Target, an AP2 domain protein from Pseudomonadota: MKKFERNGKENGKSAWLVKQSFVGRHITVASIVFDGSDWCLCTHGKSGIRTDRFATLREAKEEALKI
Starting binder, a 92-residue helical minibinder: SIKVRLLKLIQEVMIEELIEIMKELDPKEAVEIAKTALKILRKQVKLVAKSNDLSEDEKIELARILKKAIKELEKEYEKYKDKKFLEEFNNN

Predicted structure:
Amino acid sequence: MKKFERNGKENGKSAWLVKQSFVGRHITVASIVFDGSDWCLCTHGKSGIRTDRFATLREAKEEALKI
Amino acid sequence: SIKVRLLKLIQEVMIEELIEIMKELDPKEAVEIAKTALKILRKQVKLVAKSNDLSEDEKIELARILKKAIKELEKEYEKYKDKKFLEEFNNN
Repeated sequence: MKKFERNGKENGKSAWLVKQSFVGRHITVASIVFDGSDWCLCTHGKSGIRTDRFATLREAKEEALKI
Repeated sequence: SIKVRLLKLIQEVMIEELIEIMKELDPKEAVEIAKTALKILRKQVKLVAKSNDLSEDEKIELARILKKAIKELEKEYEKYKDKKFLEEFNNN
């Protein structure tokens, strides 16, 4: 189960941490930040570092759920 | 670059979260979690070095950030490795 936690602001929009359930806690597995043009999703997982760009926050959040 | 900044944020937050979780687990479980995380981090260093999407300066900085995280987690792992061994010994 994943949840999104607001982590300040970047370029006038909220920045987000993506957290996943782990041993009754949550750990951060990704972040989403607006860079002025696109929403950037950065993930750190078993397959390596991925940075994907999206036009909308909704799209970035939808991709984050698939991690 | 945004890639470096985002990775640094994830690494710093995740390592802090893992260490706090390890404090609440029995030493055997804490050791296994740390071993898994170290394996992933060491693989990430190799993947950064081979990246086609990163500049040489980005590779250097990301490798430094990852190696620092590995060192910090190795330090915590050693604490729990010793506790795990002592507990198994005392229970036998």

The target site was mostly β-strand. Its strands offered a greasy, partly polar surface: L17, F22, I27, V29, A30, V33, C40, C42 and I49, interspersed with T28, S31, T43, H44 and T51. Charge sat around it, with K19 and R25 basic and E10 and D35 acidic. A loop, G45 to G48, lay at one edge. AP2 domains are best known as DNA-binding modules.

Every pose and every verdict below came out of structure prediction; nothing was measured at the bench. Each round applied one or more mutations to the incumbent, the best design so far. At the outset the incumbent was the starting binder, which the model could not place on the target with any certainty, so its residues had no dependable contacts to list.

**Round 1: L7N**

L7 sat in the binder's helix 1. The mutation replaced its greasy side chain with a smaller, polar amide. No contact could be assigned to L7 beforehand.

L7N was computed to be unfavorable, and the incumbent stayed as it was. N7 had no reliable contacts either, so the structure did not explain the drop. One possible reason is that asparagine gave up hydrophobic surface that a mostly apolar site could have used.

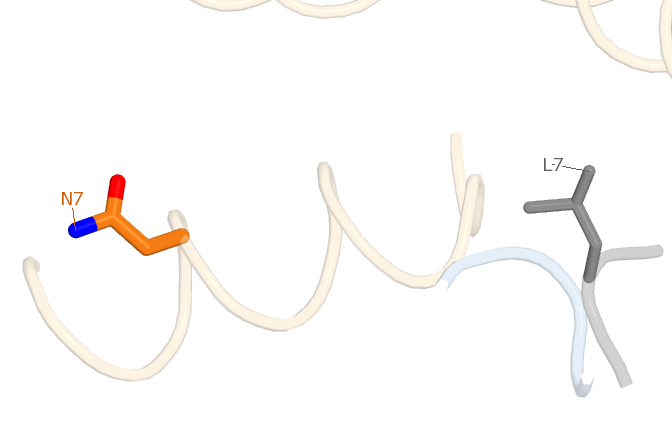
Close-up of L7N with the old binder laid onto the new pose, old side chain gray and new one orange; target residues are blue in these views, but none is close enough to be drawn here. These views use one predicted model apiece and draw its polar contacts as dashes; the description keeps to bonds found in a majority of the models.

**Round 2: E17D/L38I**

E17 was in helix 1 and L38 in helix 2. E17D kept the negative charge but shortened the side chain; L38I exchanged one hydrophobic shape for another. Neither old residue had a trustworthy contact.

Predicted affinity fell, and neither mutation was carried forward. The pose remained uncertain, so the contacts could not say which change mattered.

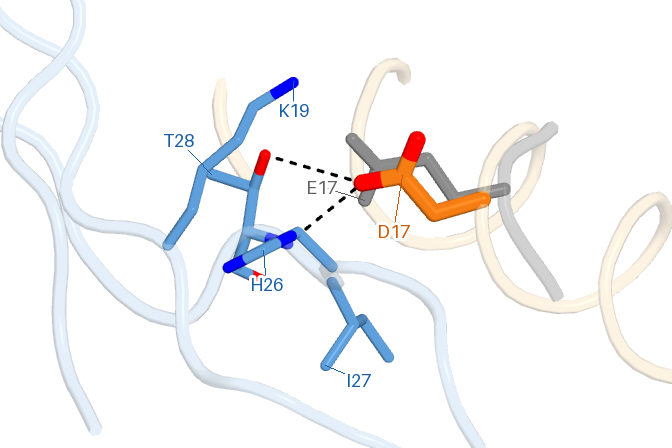
Close-up of E17D, with the target's K19, H26, I27 and T28 drawn.

**Round 3: I10V/I21P/K43R**

I10V trimmed a hydrophobic residue in helix 1, I21P put a proline further along the same helix, and K43R swapped one basic residue for another in helix 2. None of the three had an established partner on the target.

The combination was computed to be unfavorable, and the incumbent was kept. There were still no reliable contacts to compare. Proline generally disrupts the middle of a helix, which makes I21P a plausible culprit, but the three changes were never separated.

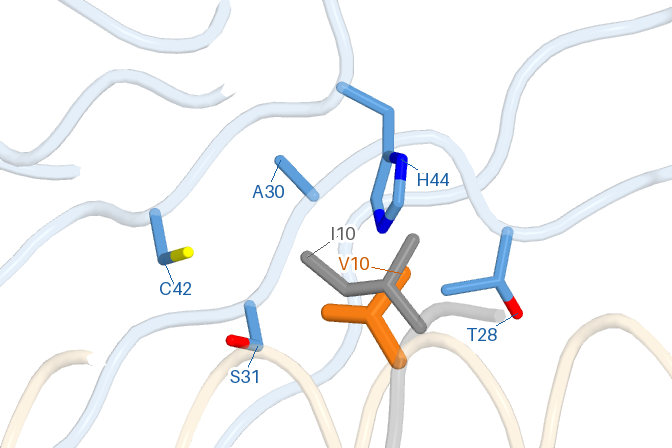
Close-up of I10V, with the target's T28, A30, S31, C42 and H44 drawn.

**Round 4: L18V**

L18 lay in helix 1, and the mutation shortened its hydrophobic side chain. Its role at the interface was unknown.

Predicted affinity fell again, and L18 was retained. V18 showed no dependable contact. The loss of hydrophobic bulk may have counted against it, though the pose could not confirm this.

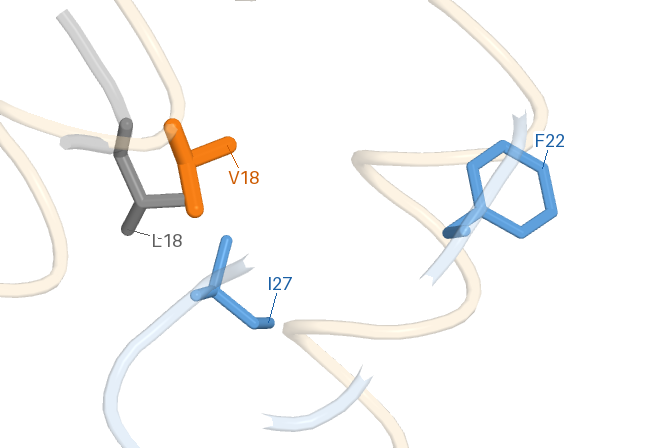
Close-up of L18V, with the target's F22 and I27 drawn.

**Round 5: I10Y/Q44M**

I10Y introduced a large aromatic ring with a hydroxyl in helix 1. Q44M replaced a polar amide in helix 2 with a flexible hydrophobic chain. Neither I10 nor Q44 had contacts that could be trusted.

The pair was computed to be unfavorable, so both old residues stayed. No clear interface emerged, and the result could not be divided between the two mutations.

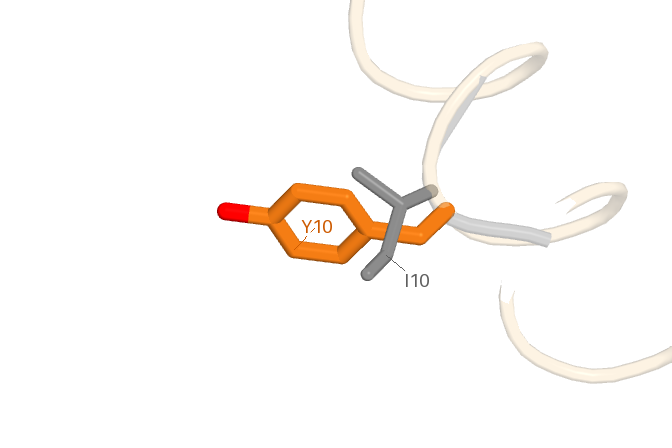
Close-up of I10Y with the old binder laid onto the new pose; no target residue is close enough to be drawn.

**Round 6: M14L**

M14 was in helix 1. The mutation replaced a long, flexible hydrophobic side chain with a more compact, branched one. M14 had no assignable contact.

This time predicted affinity rose, and M14L became part of the incumbent. The model now placed the binder with confidence, with L14 resting against the target's I27. Leucine probably suited that hydrophobic neighbor better because it is less floppy than methionine.

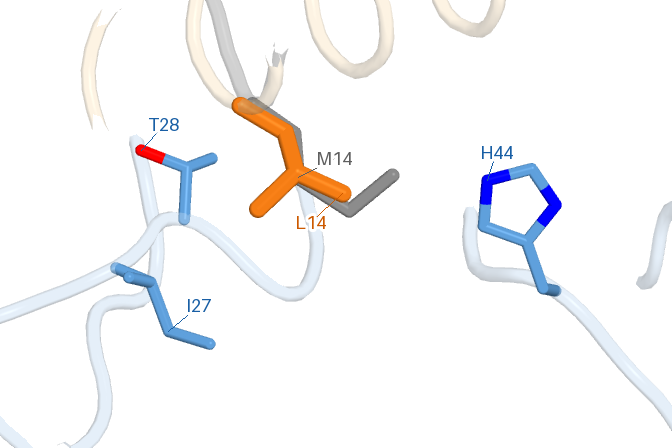
Close-up of M14L, with the target's I27, T28 and H44 drawn.

**Round 7: L14G**

The same position was then stripped of its side chain. L14 had been covering the target's I27; glycine offers nothing with which to do so.

Predicted affinity fell sharply, and L14 was kept. The confident placement vanished along with the contact to I27. Because this was a single mutation, the loss belongs to position 14. Glycine removes the hydrophobic group and also tends to loosen a helix.

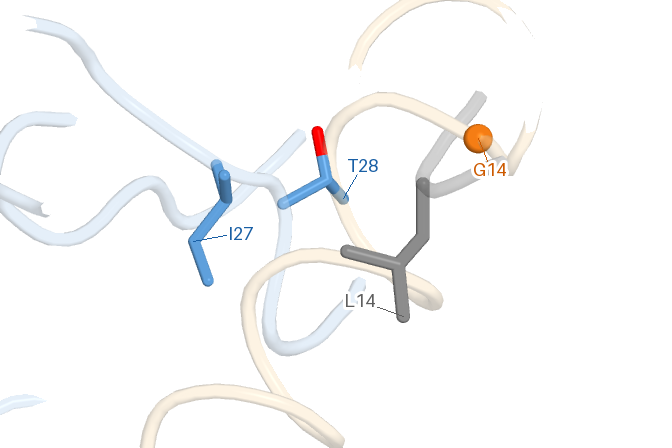
Close-up of L14G, the variant laid onto the earlier design's pose, with the target's I27 and T28 drawn.

**Round 8: E17D**

E17D returned, now alone and on a binder with a defined pose. E17 formed a salt bridge with the target's K19, lay against I27 and T28, and hydrogen-bonded to both T28 itself and its backbone.

The mutation was computed to be strongly unfavorable, and E17 stayed. D17 had no reliable contacts, as the placement was lost. Aspartate carries the same charge on a shorter side chain, so reach is the likely issue.

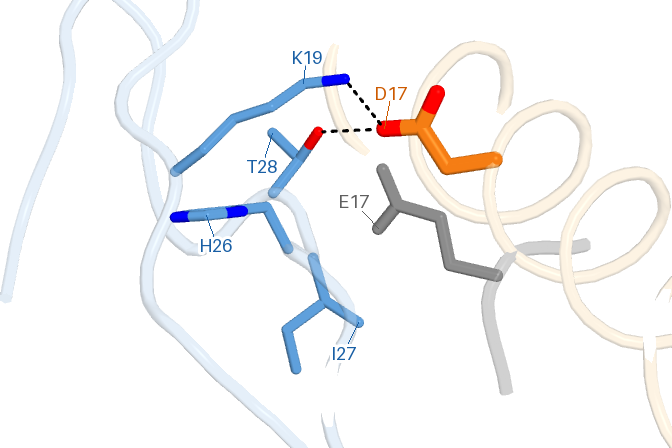
Close-up of E17D, with the target's K19, H26, I27 and T28 drawn.

**Round 9: I2T/L14M/L47K**

I2T made a residue near the start of helix 1 more polar, L14M restored the original methionine, and L47K put a positive charge in helix 2. I2 had only grazed the target's V33, D35 and C40, and L47 had lightly touched S47 and G48. L14 was firmly against I27.

Predicted affinity fell, and all three mutations were dropped. None of the new residues had a dependable contact. The return of methionine fits the benefit seen from M14L, but the other two changes may have contributed.

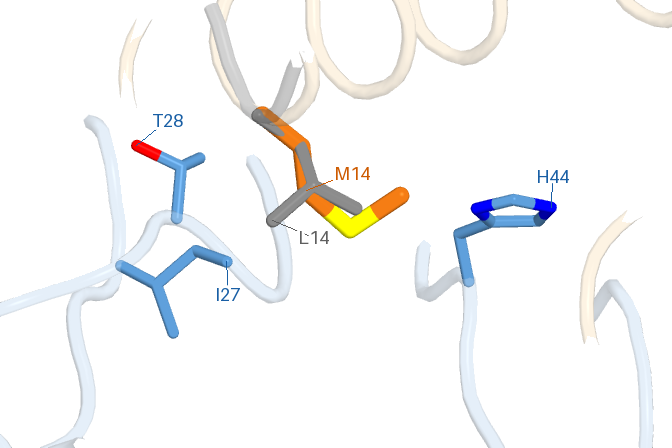
Close-up of L14M, with the target's I27, T28 and H44 drawn.

**Round 10: L6S**

L6, in helix 1, lay against the target's V33 and C42. The mutation replaced it with a small, polar serine.

L6S was computed to be favorable and was carried forward. S6 kept C42 but gave up V33. Nearby, I2 now covered V33 and C40, and V13 reached L17. The smaller residue perhaps let the helix settle closer, so that its neighbors more than repaid the lost leucine contact.

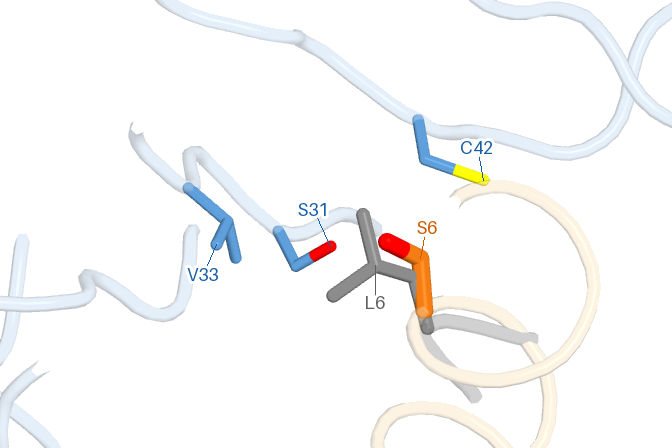
Close-up of L6S, with the target's S31, V33 and C42 drawn.

**Round 11: K3H/L7F/I10L**

Three helix 1 residues changed together. K3 had just brushed the target's T51, L7 sat against H44 and I49, and I10 covered A30, S31 and C42. The mutations brought in an imidazole, a larger aromatic ring and a differently branched hydrophobe.

Predicted affinity rose, and all three entered the incumbent. H3 hydrogen-bonded to T51 and rested against it. F7 held H44 and I49 and added C42. L10 moved onto T28, V29, A30, T43 and H44, while S6 gained a backbone hydrogen bond to S31. Q44 lost its hydrogen bond to H44. Broader hydrophobic and aromatic coverage is a reasonable explanation, but the three mutations cannot be ranked.

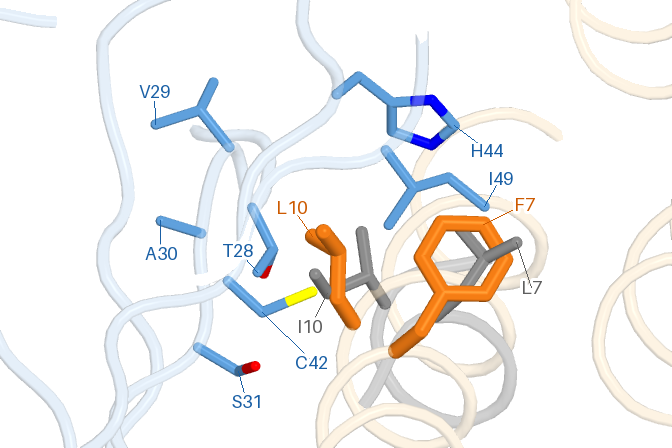
Close-up of I10L and L7F, with the target's T28, V29, A30, S31, C42, H44 and I49 drawn.

**Round 12: S6A/D82P**

S6 used its backbone to hydrogen-bond to the target's S31, and its side chain lay against V33. S6A removed the hydroxyl. D82P changed a loop residue that had no lasting contact with the target.

The pair was computed to be favorable, and both mutations were carried forward. A6 kept the backbone bond to S31, as might be expected when only the side chain changes, and touched C42 as well as V33. L10 also reached C42. A small apolar residue suits that surface, but P82 made no target contact, so any contribution from it remains unexplained.

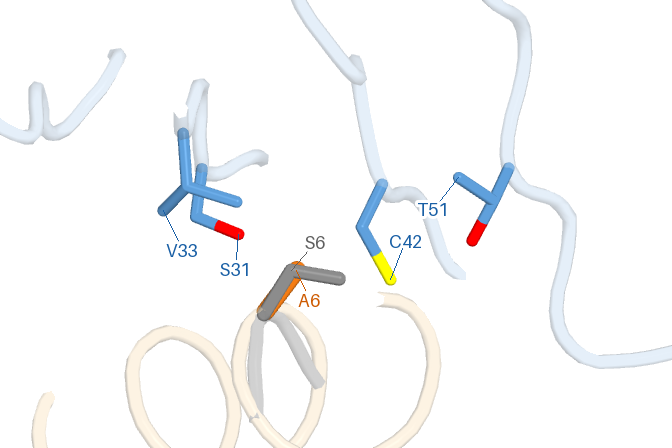
Close-up of S6A, with the target's S31, V33, C42 and T51 drawn.

**Round 13: E17D/Q44L**

E17 still held K19, I27 and T28 as before. Q44, in helix 2, hydrogen-bonded to the backbone of the target's G45 and I49 and lay against G48. One mutation shortened an acid; the other replaced an amide with a hydrophobe.

Predicted affinity fell, and E17 and Q44 were retained. D17 kept the salt bridge and both hydrogen bonds but lost its packing against T28. L44 gained H44 and kept G48, but had no polar group with which to bond to the loop backbone. Either loss could matter, and this round did not separate them.

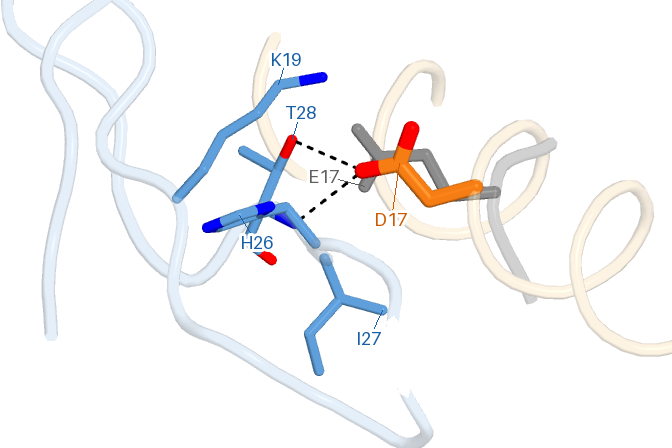
Close-up of E17D, with the target's K19, H26, I27 and T28 drawn.

**Round 14: H3N/F7W/I33G**

H3 hydrogen-bonded to the target's T51 and rested on it, F7 covered C42, H44 and I49, and I33 in helix 2 lay against F22. The mutations replaced imidazole with an amide, enlarged the aromatic ring and removed a hydrophobic side chain.

The set was computed to be strongly unfavorable, and none of it was kept. N3 still touched T51 but without the hydrogen bond, W7 lost H44, and G33 lost F22. The damage spread: A6 let go of C42, I21 of F22, and Q44 of the G45 backbone. Missing hydrophobic contact is a likely theme, with the blame shared among three mutations.

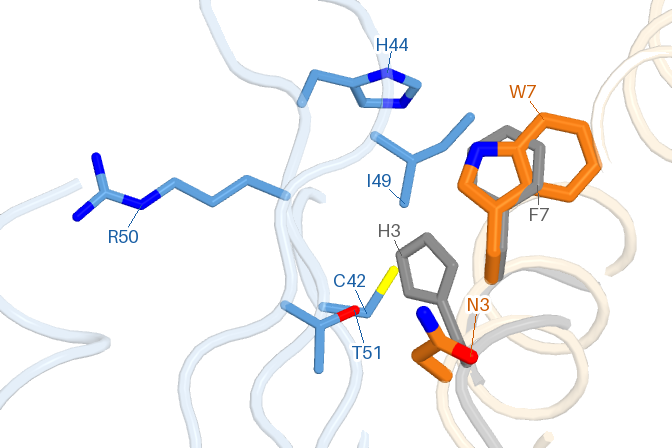
Close-up of F7W and H3N, with the target's C42, H44, I49, R50 and T51 drawn.

**Round 15: R5S/L10F/L25I**

R5 formed a salt bridge with the target's E10 and lay along it. L10 covered T28, V29, A30, C42 and T43. L25, in a loop, had no lasting contact. The mutations removed a positive charge, added an aromatic ring and reshaped a hydrophobe.

Predicted affinity fell, and the incumbent was unchanged. S5 only grazed E10. F10 kept all of L10's contacts and added H44, while I25 came lightly near V23. L18 gained F22, but L9 lost S31 and Q44 lost the G45 backbone. The missing salt bridge is the clearest deficit, though not a proven cause.

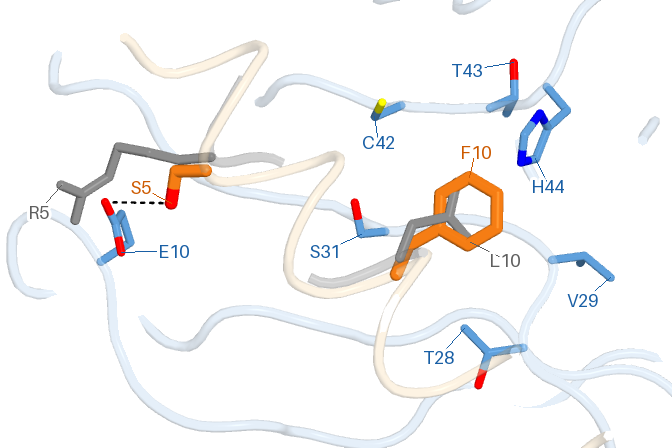
Close-up of L10F and R5S, with the target's E10, T28, V29, S31, C42, T43 and H44 drawn.

**Round 16: L14G**

L14 again lost its side chain, now with the later helix 1 mutations in place. It was still resting against the target's I27.

Predicted affinity dropped steeply, and L14 was kept. The confident pose disappeared once more. The surrounding contacts evidently could not make up for the missing hydrophobic group in the model.

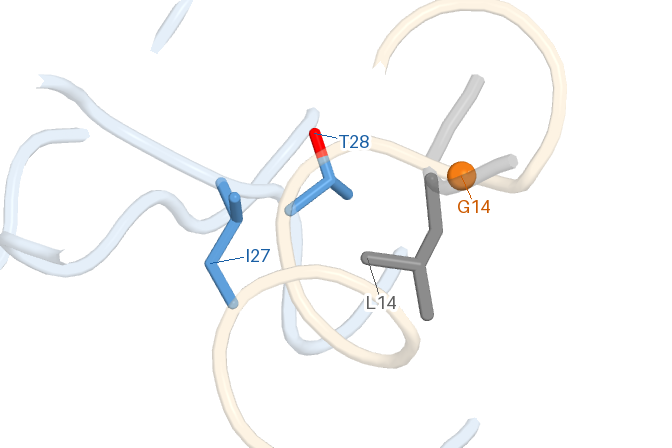
Close-up of L14G, the variant laid onto the earlier design's pose, with the target's I27 and T28 drawn.

**The best design**

The incumbent after Round 12 was the overall best, and was predicted to bind far better than the starting binder. It carried K3H, L6A, L7F, I10L, M14L and D82P.

Best binder: SIHVRAFKLLQEVLIEELIEIMKELDPKEAVEIAKTALKILRKQVKLVAKSNDLSEDEKIELARILKKAIKELEKEYEKYKPKKFLEEFNNN

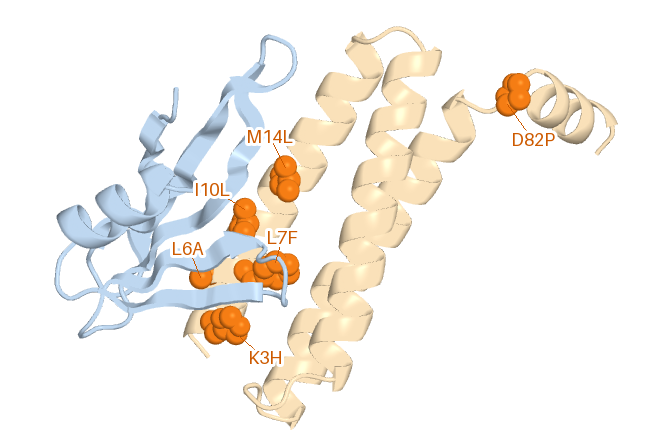
The whole final complex, target pale blue and binder pale orange, with side chains that differ from the start shown as orange spheres.

**What this target wants from a binder**

The predictions favor a helix laid across the strands, with a hydrophobic face and polar groups at chosen points. Position 14 needs leucine against I27: glycine failed badly both times, and methionine was the weaker starting residue. Position 17 needs glutamate, whose length and charge serve K19 and T28; aspartate alone was strongly unfavorable.

Position 6 favors a small residue near V33 and C42. Serine improved on leucine, and alanine followed in a favorable pair. Phenylalanine at 7 and leucine at 10 appear to suit the central surface, and histidine at 3 suits T51, but these arrived together, so their separate worth is uncertain. Larger rings at 7 and 10 appeared only in losing combinations.

Around this core, the model uses R5 for E10, Q44 for the loop backbone, and I2, I21, I33 and L47 for hydrophobic contact at the edges. Changes there lost only in company, so keeping them is a cautious choice. The things to avoid are a missing side chain at 14, a shortened acid at 17 and, more tentatively, lost charge at 5 or lost polarity at 44.